Biochemist: Our target is the polymerase nucleotidyl transferase domain-containing protein from *Rhodopseudomonas palustris*, and the sequence may be one domain of it. The binder is a 70-residue minibinder. Here are the two starting chains.
Target sequence: MLSDPPAVVKPSDALAAHHDRLDAILATFGMTRPRLFGSVARGEDAPGSDLDLLVDAAPGTSLYDFARAEQALERVLGCRVEIVTAGLLAPDVAARIEADLVPLR
Starting binder: MSEEEELKEEVKRLLKKLEEYFERNGADGEELKKIFKELDEMLEKLKEKGFDELAEYLIESVKEIVRRYL

Predicted structure:
Amino acid sequence: MLSDPPAVVKPSDALAAHHDRLDAILATFGMTRPRLFGSVARGEDAPGSDLDLLVDAAPGTSLYDFARAEQALERVLGCRVEIVTAGLLAPDVAARIEADLVPLR
Amino acid sequence: MSEEEELKEEVKRLLKKLEEYFERNGADGEELKKIFKELDEMLEKLKEKGFDELAEYLIESVKEIVRRYL
């Protein structure tokens, strides 16, 4: 039997199925208060879109932790995840993202 | 050479070090932790000095490298 083709997941659908798990996973990396931005927050996501999350990160959180947290969420959700925090962004970029923010529900 | 240009060259060196780690092995967790300690320290330095575009370049490049190998 041939294997199924790779799934192309609409991130908003993946969130609807799994959103309760995200806080616990993020917490293992010292990350809290996930909030949506980008196409998902605007209701414009499509299959293959990224899931963009802004989080608060504990002091001392490493780029390694961000990379591993992204991978962990990708395995659960089946879509590409980008995790940022305000401290990683230039101030003007952080302010622009703030206009799009939607709480994770 | 300006300080920002000197730090850009160091960012490139660190990114190459990370790429070579993955191309060579990808298994020695202590070596990887040391590389990320250097990357995290550079990021902090870039932010403290206000080199925001270079800091963003570092962050995006690290994430792209990790996606390629993980």

Structural biologist: Everything we discuss, poses and binding verdicts alike, is computed; nothing has been measured.

Biochemist: Where does the starting binder sit?

Structural biologist: On a mixed surface. The target offers greasy Leu63, Tyr64 and Leu88, acidic Glu70 and Glu74, and basic Arg68, Arg75 and Arg80. The binder's second helix covers the stretch around Ser62 to Tyr64 and reaches Gly87. Its third helix runs along Ala67 and Glu70 and past Arg80. I'll call the best design so far the parent, and compare each step with it.

Biochemist: The first step combines I59V and K63V. In the parent, binder Ile59 packs against target Leu63 and Leu88, while binder Lys63 forms a salt bridge with target Glu70 and a hydrogen bond to the backbone of Ile83. What happens?

Structural biologist: The double mutant is a much poorer predicted binder, so the parent stays. Val59 keeps both leucine contacts, but Val63 only rests against Glu70. Valine has no charge to pair with that glutamate, which probably accounts for some of the loss.

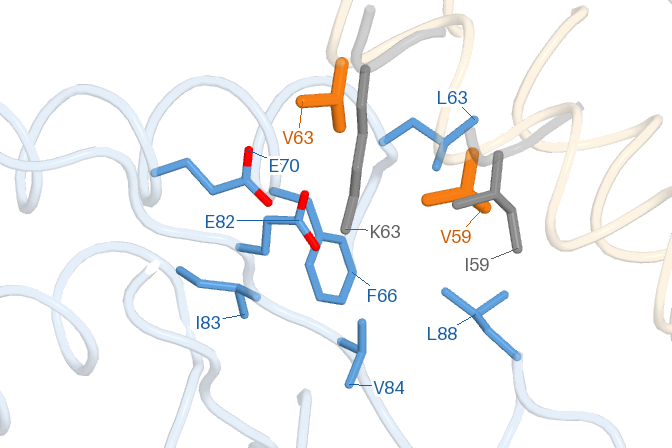
K63V and I59V on the binder, near target Glu70, Ile83 and Leu88, with the old side chains gray, the new ones orange and the target's residues blue. The close-ups each come from a single predicted structure, whose polar contacts are dashed; the text counts only contacts that most of the models share.

Biochemist: Next come F36L, D40E, R67Y and L70M together. Phe36 lies on target Leu63 and Tyr64. Asp40 hydrogen-bonds to Ser62 and the backbone of Leu63. Arg67 pairs with Glu70 and reaches the backbone of Val81, and Leu70 makes a backbone hydrogen bond to Gln71.

Structural biologist: This set is predicted to impair binding severely, and the parent is kept. The model gives no trustworthy placement for the mutant, so its new contacts can't be read, and no single mutation can be blamed.

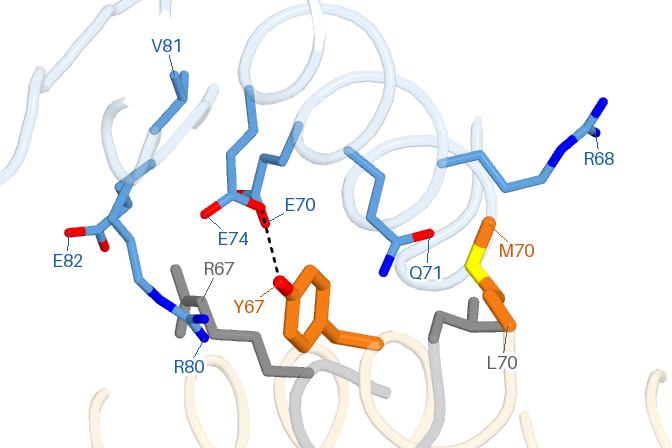
R67Y and L70M on the binder, near target Glu70, Gln71 and Arg80.

Biochemist: What about F36M with L70V? The old residues are the same Phe36, on target Leu63 and Tyr64, and Leu70, with its backbone bond to Gln71.

Structural biologist: That pair is a better predicted binder, and it becomes the new parent. Met36 touches the same two target residues as Phe36 did, and Val70 now packs on Arg68. Both replacements stay nonpolar, but the contacts alone don't explain the gain.

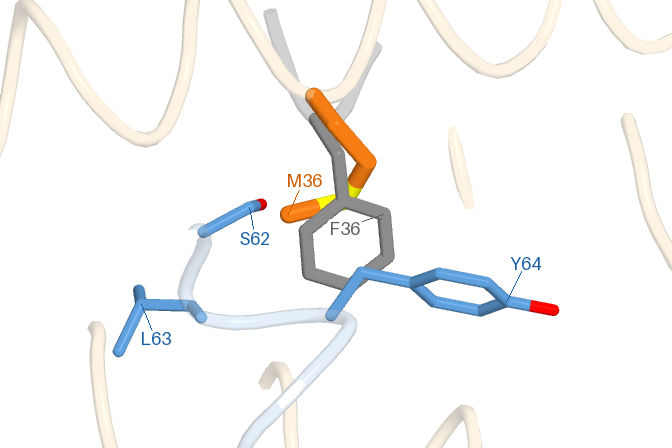
F36M on the binder, near target Ser62, Leu63 and Tyr64.

Biochemist: The next step has four mutations: K17E, L43H, K47R and E64A. Leu43 packs on target Leu63, and Lys47 hydrogen-bonds to the backbone of Gly87. Lys17 and Glu64 have no steady contact with the target.

Structural biologist: Together they are expected to enhance affinity, and all four are carried into the new parent. His43 sits against target Leu88. Arg47 hydrogen-bonds to the backbone of Leu88 and packs on Leu89, so it may serve as both a polar and a packing group here. Glu17 and Ala64 still touch nothing steadily, and the four can't be credited separately.

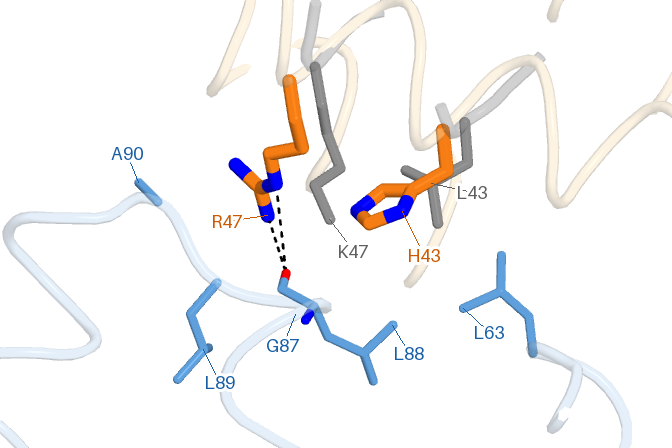
K47R and L43H on the binder, near target Gly87, Leu88 and Leu89.

Biochemist: Now L32F and D52Q. Leu32 packs on target Tyr64, and Asp52 on Ala90.

Structural biologist: The pair is predicted to destabilize the complex by a wide margin, so the parent is unchanged. Oddly, Phe32 and Gln52 keep those contacts, and nearby binder residues even gain some: Ala27 on Tyr64, His43 on Leu63 and Arg47 on Leu88. The contacts don't explain the drop.

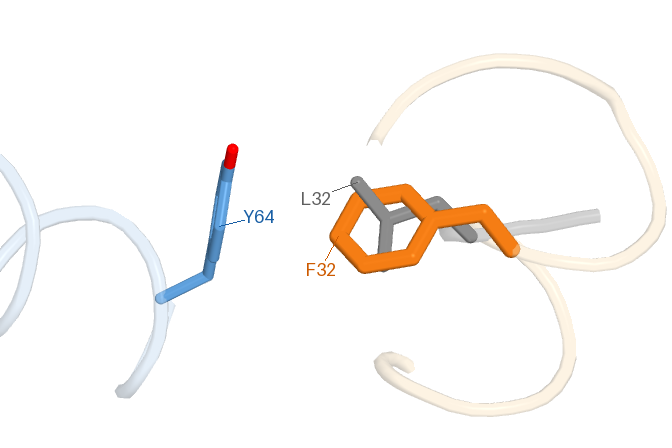
L32F on the binder, near target Tyr64.

Biochemist: Then E53G with R67K. Glu53 makes no steady contact. In the current parent, Arg67 bridges both target Glu70 and Glu74, and also lies against Arg80, a like charge.

Structural biologist: Predicted affinity is about level with the parent, which is retained. Lys67 gives up the packing on Arg80 but keeps salt bridges to both glutamates. Preserving the positive charge is a plausible reason for so little change. Gly53 still touches nothing steadily.

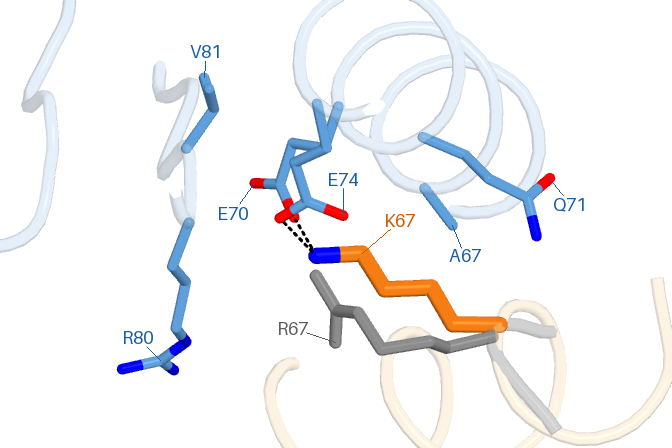
R67K on the binder, near target Glu70, Glu74 and Arg80.

Biochemist: The next set is M36D, R47E, D52E and V66I. Met36 covers target Leu63 and Tyr64, Arg47 holds the Leu88 backbone and packs on Leu89, and Asp52 meets Ala90. Val66 packs among Tyr64, Ala67 and Arg68, with a backbone hydrogen bond to Gln71.

Structural biologist: This is a far poorer predicted binder, and the parent stands. Again the mutant has no reliable modelled placement, so I can't say what the new side chains do or which one matters most.

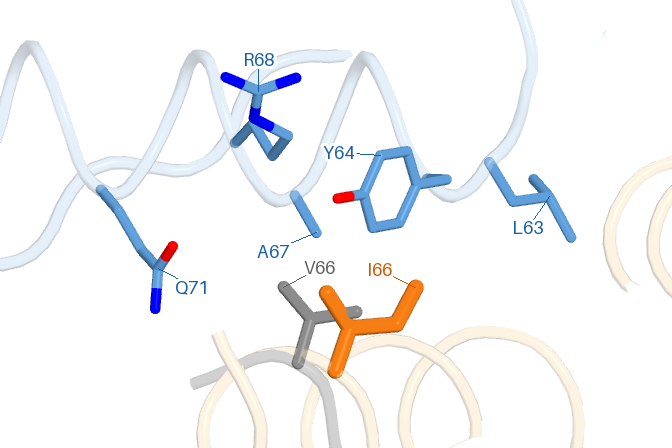
V66I on the binder, near target Tyr64, Ala67 and Arg68.

Biochemist: Next, F22L, M36R, D52S and V66E. Phe22 only grazes target Tyr64. The other three start with the contacts I just listed.

Structural biologist: Binding is predicted to suffer heavily, and the parent remains. Leu22 loses its touch, Arg36 keeps Tyr64 but not Leu63, and Ser52 hardly meets Ala90. Glu66 keeps Tyr64, loses Ala67 and makes a backbone hydrogen bond to Arg68. Charged side chains in place of nonpolar Met36 and Val66 probably fit this greasy patch badly.

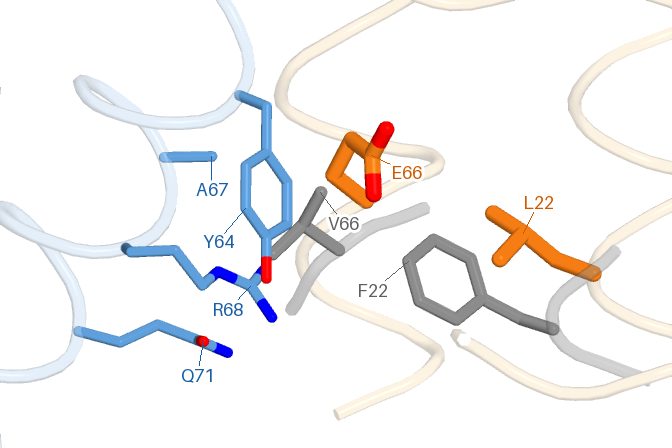
V66E and F22L on the binder, near target Tyr64, Ala67 and Arg68.

Biochemist: D52Y and R67K are next, with Asp52 on target Ala90 and Arg67 bridging Glu70 and Glu74.

Structural biologist: No real change is predicted, and the parent is kept. Tyr52 packs on Ala90 and Pro91. Lys67 holds both salt bridges and adds a backbone hydrogen bond to Gln71, while Arg47 shifts its hydrogen bonds to the backbones of Gly87 and Leu89. The retained charge at 67 may again be what matters.

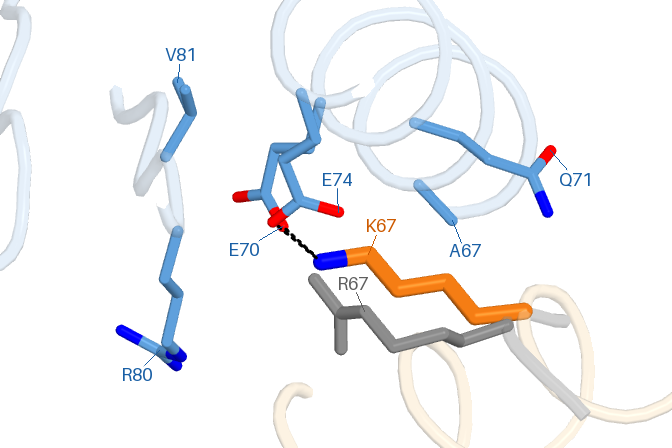
R67K on the binder, in the step with D52Y, near target Glu70, Gln71 and Glu74.

Biochemist: What of L32S, D40L, H43N and V70I? Leu32 packs on target Tyr64, Asp40 hydrogen-bonds to Ser62 and the Leu63 backbone, and His43 lies on Leu88. Val70 packs on Arg68, with a backbone hydrogen bond to Arg75.

Structural biologist: The combination is expected to reduce affinity greatly, leaving the parent in place. Ser32 touches nothing steadily, Leu40 only packs on Leu63, and Asn43 just brushes Gly87 and Leu88. Ile70 actually gains contacts, with Tyr64, Ala67 and Gln71 as well as Arg68. Serine is probably too small and polar to replace Leu32 against the tyrosine, though the other mutations may contribute.

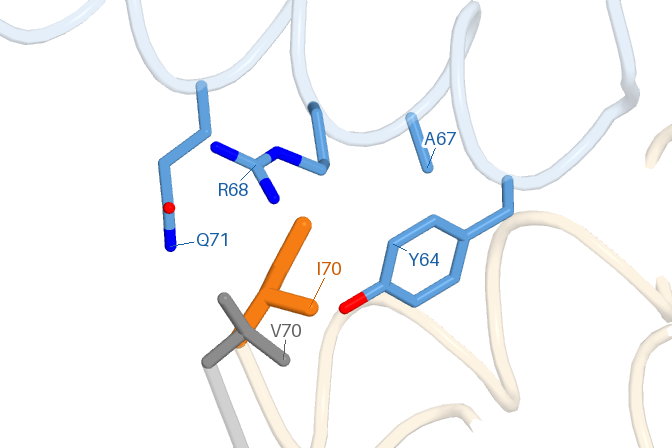
V70I on the binder, near target Tyr64, Ala67 and Arg68.

Biochemist: Now D52H with R67K, starting from the same Asp52 contact with target Ala90 and the same Arg67 salt bridges.

Structural biologist: The prediction puts this pair roughly even with the parent, which isn't replaced. His52 still packs on Ala90, and Lys67 still bridges Glu70 and Glu74. Arg47 moves toward Gly87 and Leu89, and Val70 loses its backbone bond to Arg75. Charge kept at 67 is the likeliest common thread.

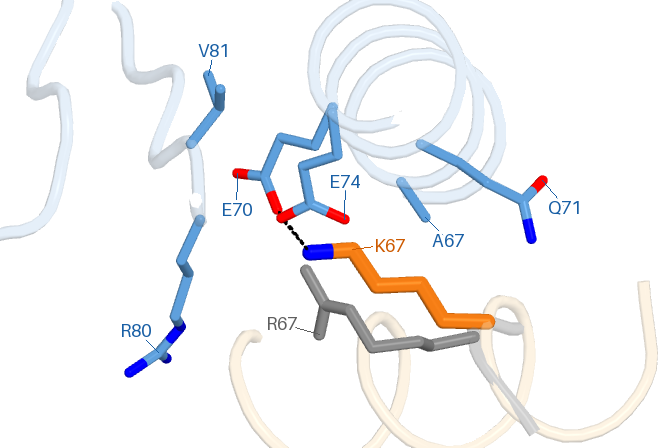
R67K on the binder, in the step with D52H, near target Glu70, Glu74 and Arg80.

Biochemist: The next four are R47F, D52E, K63H and R67H. Arg47 grips the target's Leu88 backbone, Asp52 packs on Ala90, and Lys63 bridges Glu70 and bonds to the Ile83 backbone. Arg67 bridges Glu70 and Glu74.

Structural biologist: They are predicted to destabilize the complex strongly, so the parent holds. Phe47 packs well, on Leu88, Leu89 and Ala90, but Glu52 has no steady contact. His63 keeps a hydrogen bond to Glu70, and His67 merely grazes Gln71 and Glu74. Histidine is often uncharged near neutral pH, so weaker pairing with the glutamates is a reasonable suspect.

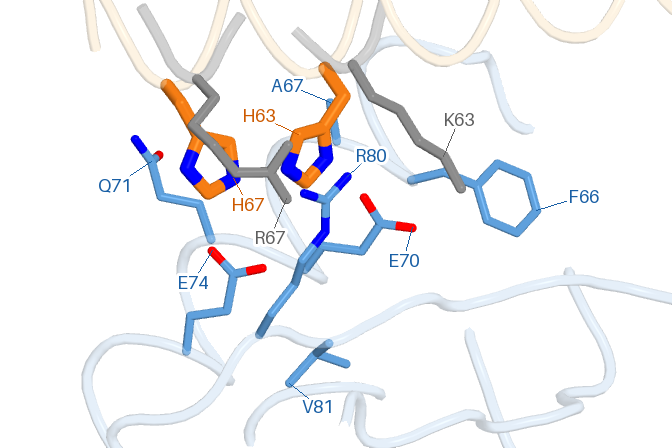
K63H and R67H on the binder, near target Glu70, Gln71 and Glu74.

Biochemist: Then F22W, D40T, D52S and V70K. Phe22 grazes target Tyr64, Asp40 bonds to Ser62 and the Leu63 backbone, Asp52 packs on Ala90, and Val70 on Arg68.

Structural biologist: This is a much poorer predicted binder, and the parent carries on. Trp22 packs properly on Tyr64, yet Thr40 scarcely touches Ser62 and Leu63, Ser52 touches nothing steadily, and Lys70 only skims Gln71 and Arg75. Losing Asp40's hydrogen bonds is one probable cost among several.

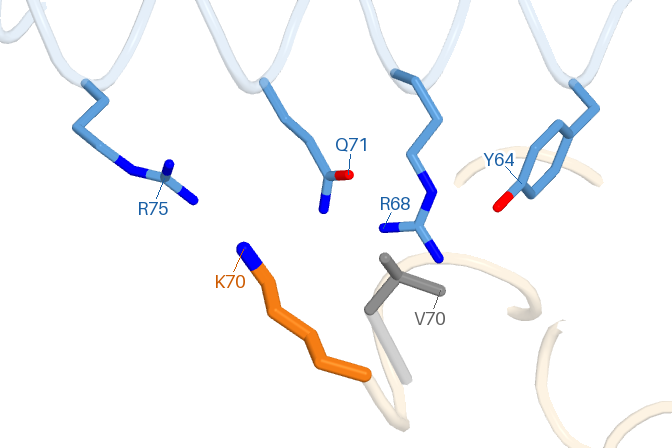
V70K on the binder, near target Arg68, Gln71 and Arg75.

Biochemist: M36K and R47I follow. Met36 packs on target Leu63 and Tyr64, and Arg47 bonds to the Leu88 backbone and packs on Leu89.

Structural biologist: A large loss of affinity is predicted, and the parent stays. Lys36 finds a salt bridge with Asp65 and packs on Ser62 and Tyr64, but leaves Leu63. Ile47 makes no steady contact. Isoleucine has no polar group to replace Arg47's hydrogen bond, which may explain part of the loss.

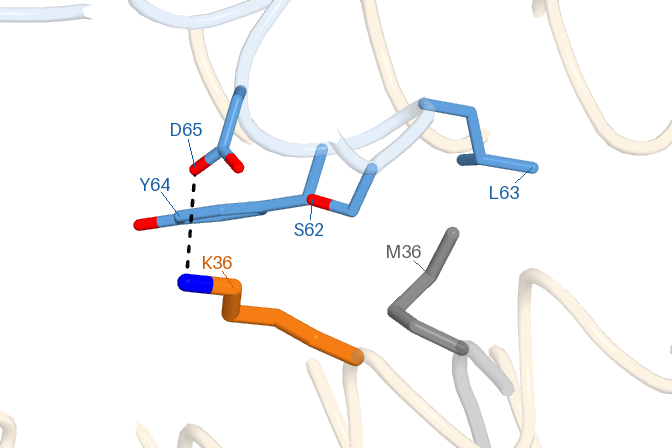
M36K on the binder, near target Leu63, Tyr64 and Asp65.

Biochemist: H43R and R67E are next. His43 packs on target Leu88, and Arg67 bridges Glu70 and Glu74.

Structural biologist: The pair is a poorer predicted binder, though not drastically so, and the parent is kept. Arg43 keeps Leu88 and adds a hydrogen bond to the Gly87 backbone. Glu67 pairs with Arg80 instead, giving up both glutamates. A negative charge beside Glu70 and Glu74 is likely unfavorable, even with Arg80 as a new partner.

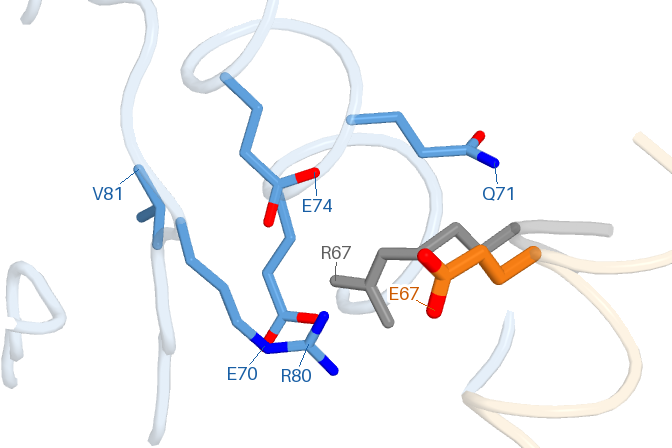
R67E on the binder, near target Glu70, Glu74 and Arg80.

Biochemist: And L32V, R47N, V66M and R67E together? Leu32 sits on target Tyr64, Arg47 on the Leu88 to Leu89 stretch, Val66 among Tyr64, Ala67 and Arg68, and Arg67 by the two glutamates.

Structural biologist: Binding is predicted to be badly impaired, so the parent is untouched. The model can't place this mutant convincingly, so there are no new contacts to interpret and no way to divide the blame.

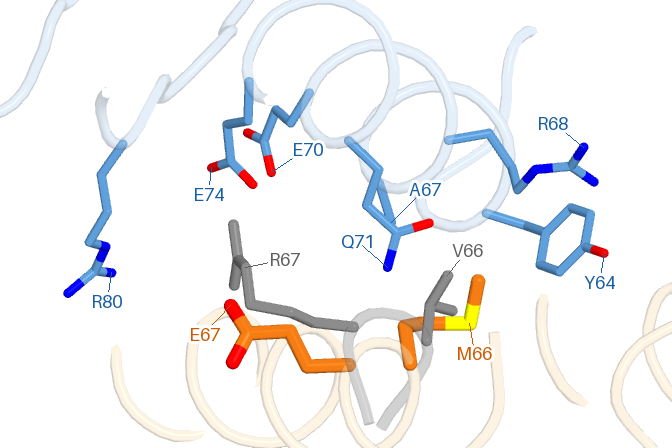
V66M and R67E on the binder, near target Ala67, Glu70 and Glu74.

Biochemist: Next, L32R and R47Y, starting from Leu32 on target Tyr64 and Arg47 on the Leu88 backbone and Leu89.

Structural biologist: This pair is expected to reduce affinity, by a moderate step, and the parent remains. Arg32 still packs on Tyr64. Tyr47 keeps the hydrogen bond to the Leu88 backbone and packs on Leu88, Leu89 and Ala90. The contacts look as good as before, so they don't account for the result.

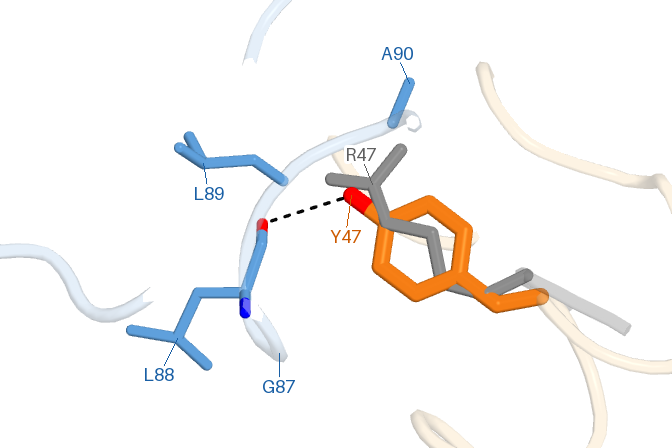
R47Y on the binder, near target Leu88, Leu89 and Ala90.

Biochemist: R47Y returns with I59V, R67Y and V70D. Ile59 packs on target Leu63 and Leu88, Arg67 bridges Glu70 and Glu74, and Val70 packs on Arg68.

Structural biologist: The four are predicted to weaken the complex severely, and the parent is kept. Here Tyr47 makes no steady contact, Val59 loses Leu88, and Tyr67 only brushes Gln71 and Glu74. Asp70 does gain a salt bridge with Arg75. Tyrosine carries no positive charge to match the glutamates, a likely part of the problem.

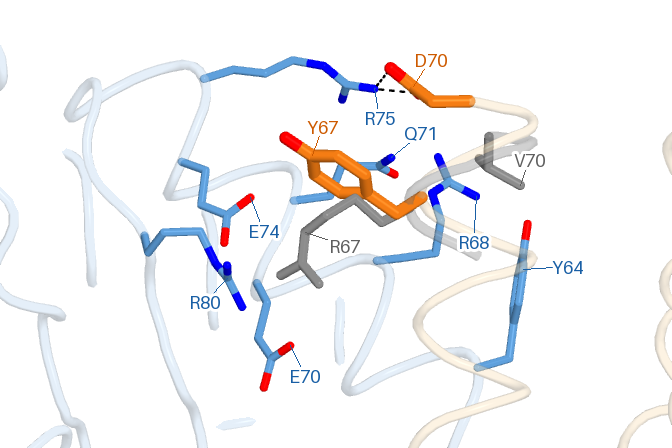
R67Y and V70D on the binder, near target Glu70, Glu74 and Arg75.

Biochemist: Now F22M, M36R, D40E and K63R. Phe22 grazes target Tyr64, Met36 covers Leu63 and Tyr64, Asp40 bonds to Ser62 and the Leu63 backbone, and Lys63 bridges Glu70 and bonds to the Ile83 backbone.

Structural biologist: It is a far poorer predicted binder, so the parent survives. Yet Met22 packs on Tyr64, Arg36 pairs with Asp65, and Arg63 bridges both Glu70 and Glu82. Against that, Glu40 barely meets Ser62 and Leu63, and Asp52 and Val70 lose their packing. The longer Glu40 side chain may not fit where Asp40 does, but the contacts leave much unexplained.

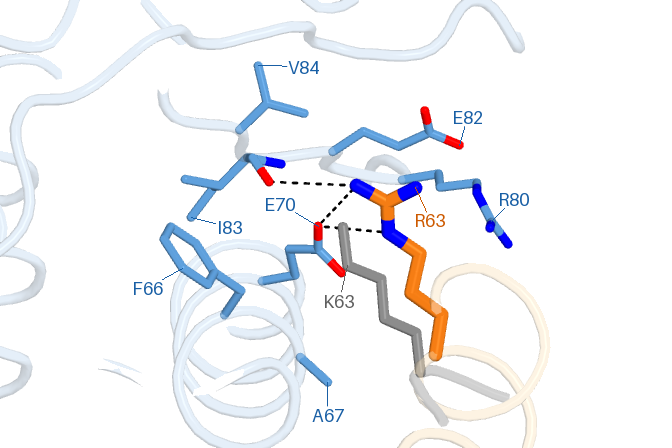
K63R on the binder, near target Glu70, Glu82 and Ile83.

Biochemist: So which design comes out best?

Structural biologist: The parent that combines F36M and L70V with K17E, L43H, K47R and E64A. It is a far better predicted binder than the starting design, with a confidently modelled interface.
Final binder: MSEEEELKEEVKRLLKELEEYFERNGADGEELKKIMKELDEMHEKLREKGFDELAEYLIESVKAIVRRYV

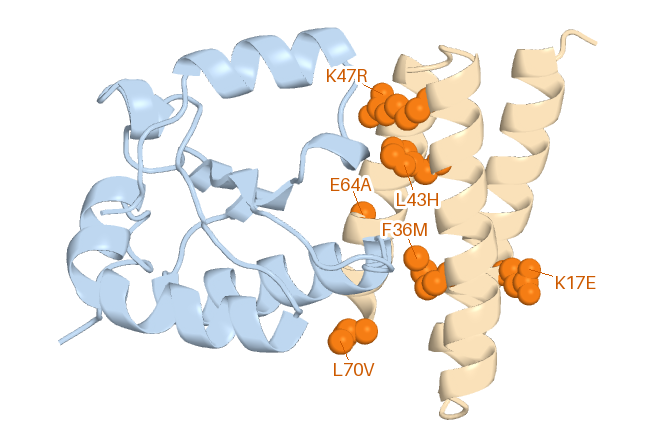
The whole final complex, target pale blue and binder pale orange, with the side chains that differ from the start as orange spheres.

Biochemist: What does this target want from a binder?

Structural biologist: The predictions favor a nonpolar face over target Leu63, Tyr64 and Leu88, built from binder Leu32, Met36, Ile59, Val62 and Val66. Charged replacements at 36 and 66 appear only in much poorer sets. Beside that face, Asp40 suits Ser62 and the Leu63 backbone; glutamate, leucine and threonine all come with large losses.

Biochemist: And the charged side?

Structural biologist: Positive charge should face Glu70 and Glu74. At 67, arginine and lysine both look acceptable, while glutamate, histidine and tyrosine accompany losses. Position 63 seems stricter: lysine is favored, and even arginine sits in a poor set. At the far edge, Arg47 is favored for its hydrogen bond and packing near Leu88 and Leu89, with His43 beside it. Position 52 looks more forgiving, since tyrosine and histidine are tolerated alongside R67K. Val70 is the favored end residue.

Biochemist: What should a designer avoid?

Structural biologist: Acidic groups facing the glutamates, charges in the greasy patch, and trusting contacts alone, because several sets keep or gain contacts and still fall behind. And every step changes more than one residue, so these are leanings for single positions, not proofs.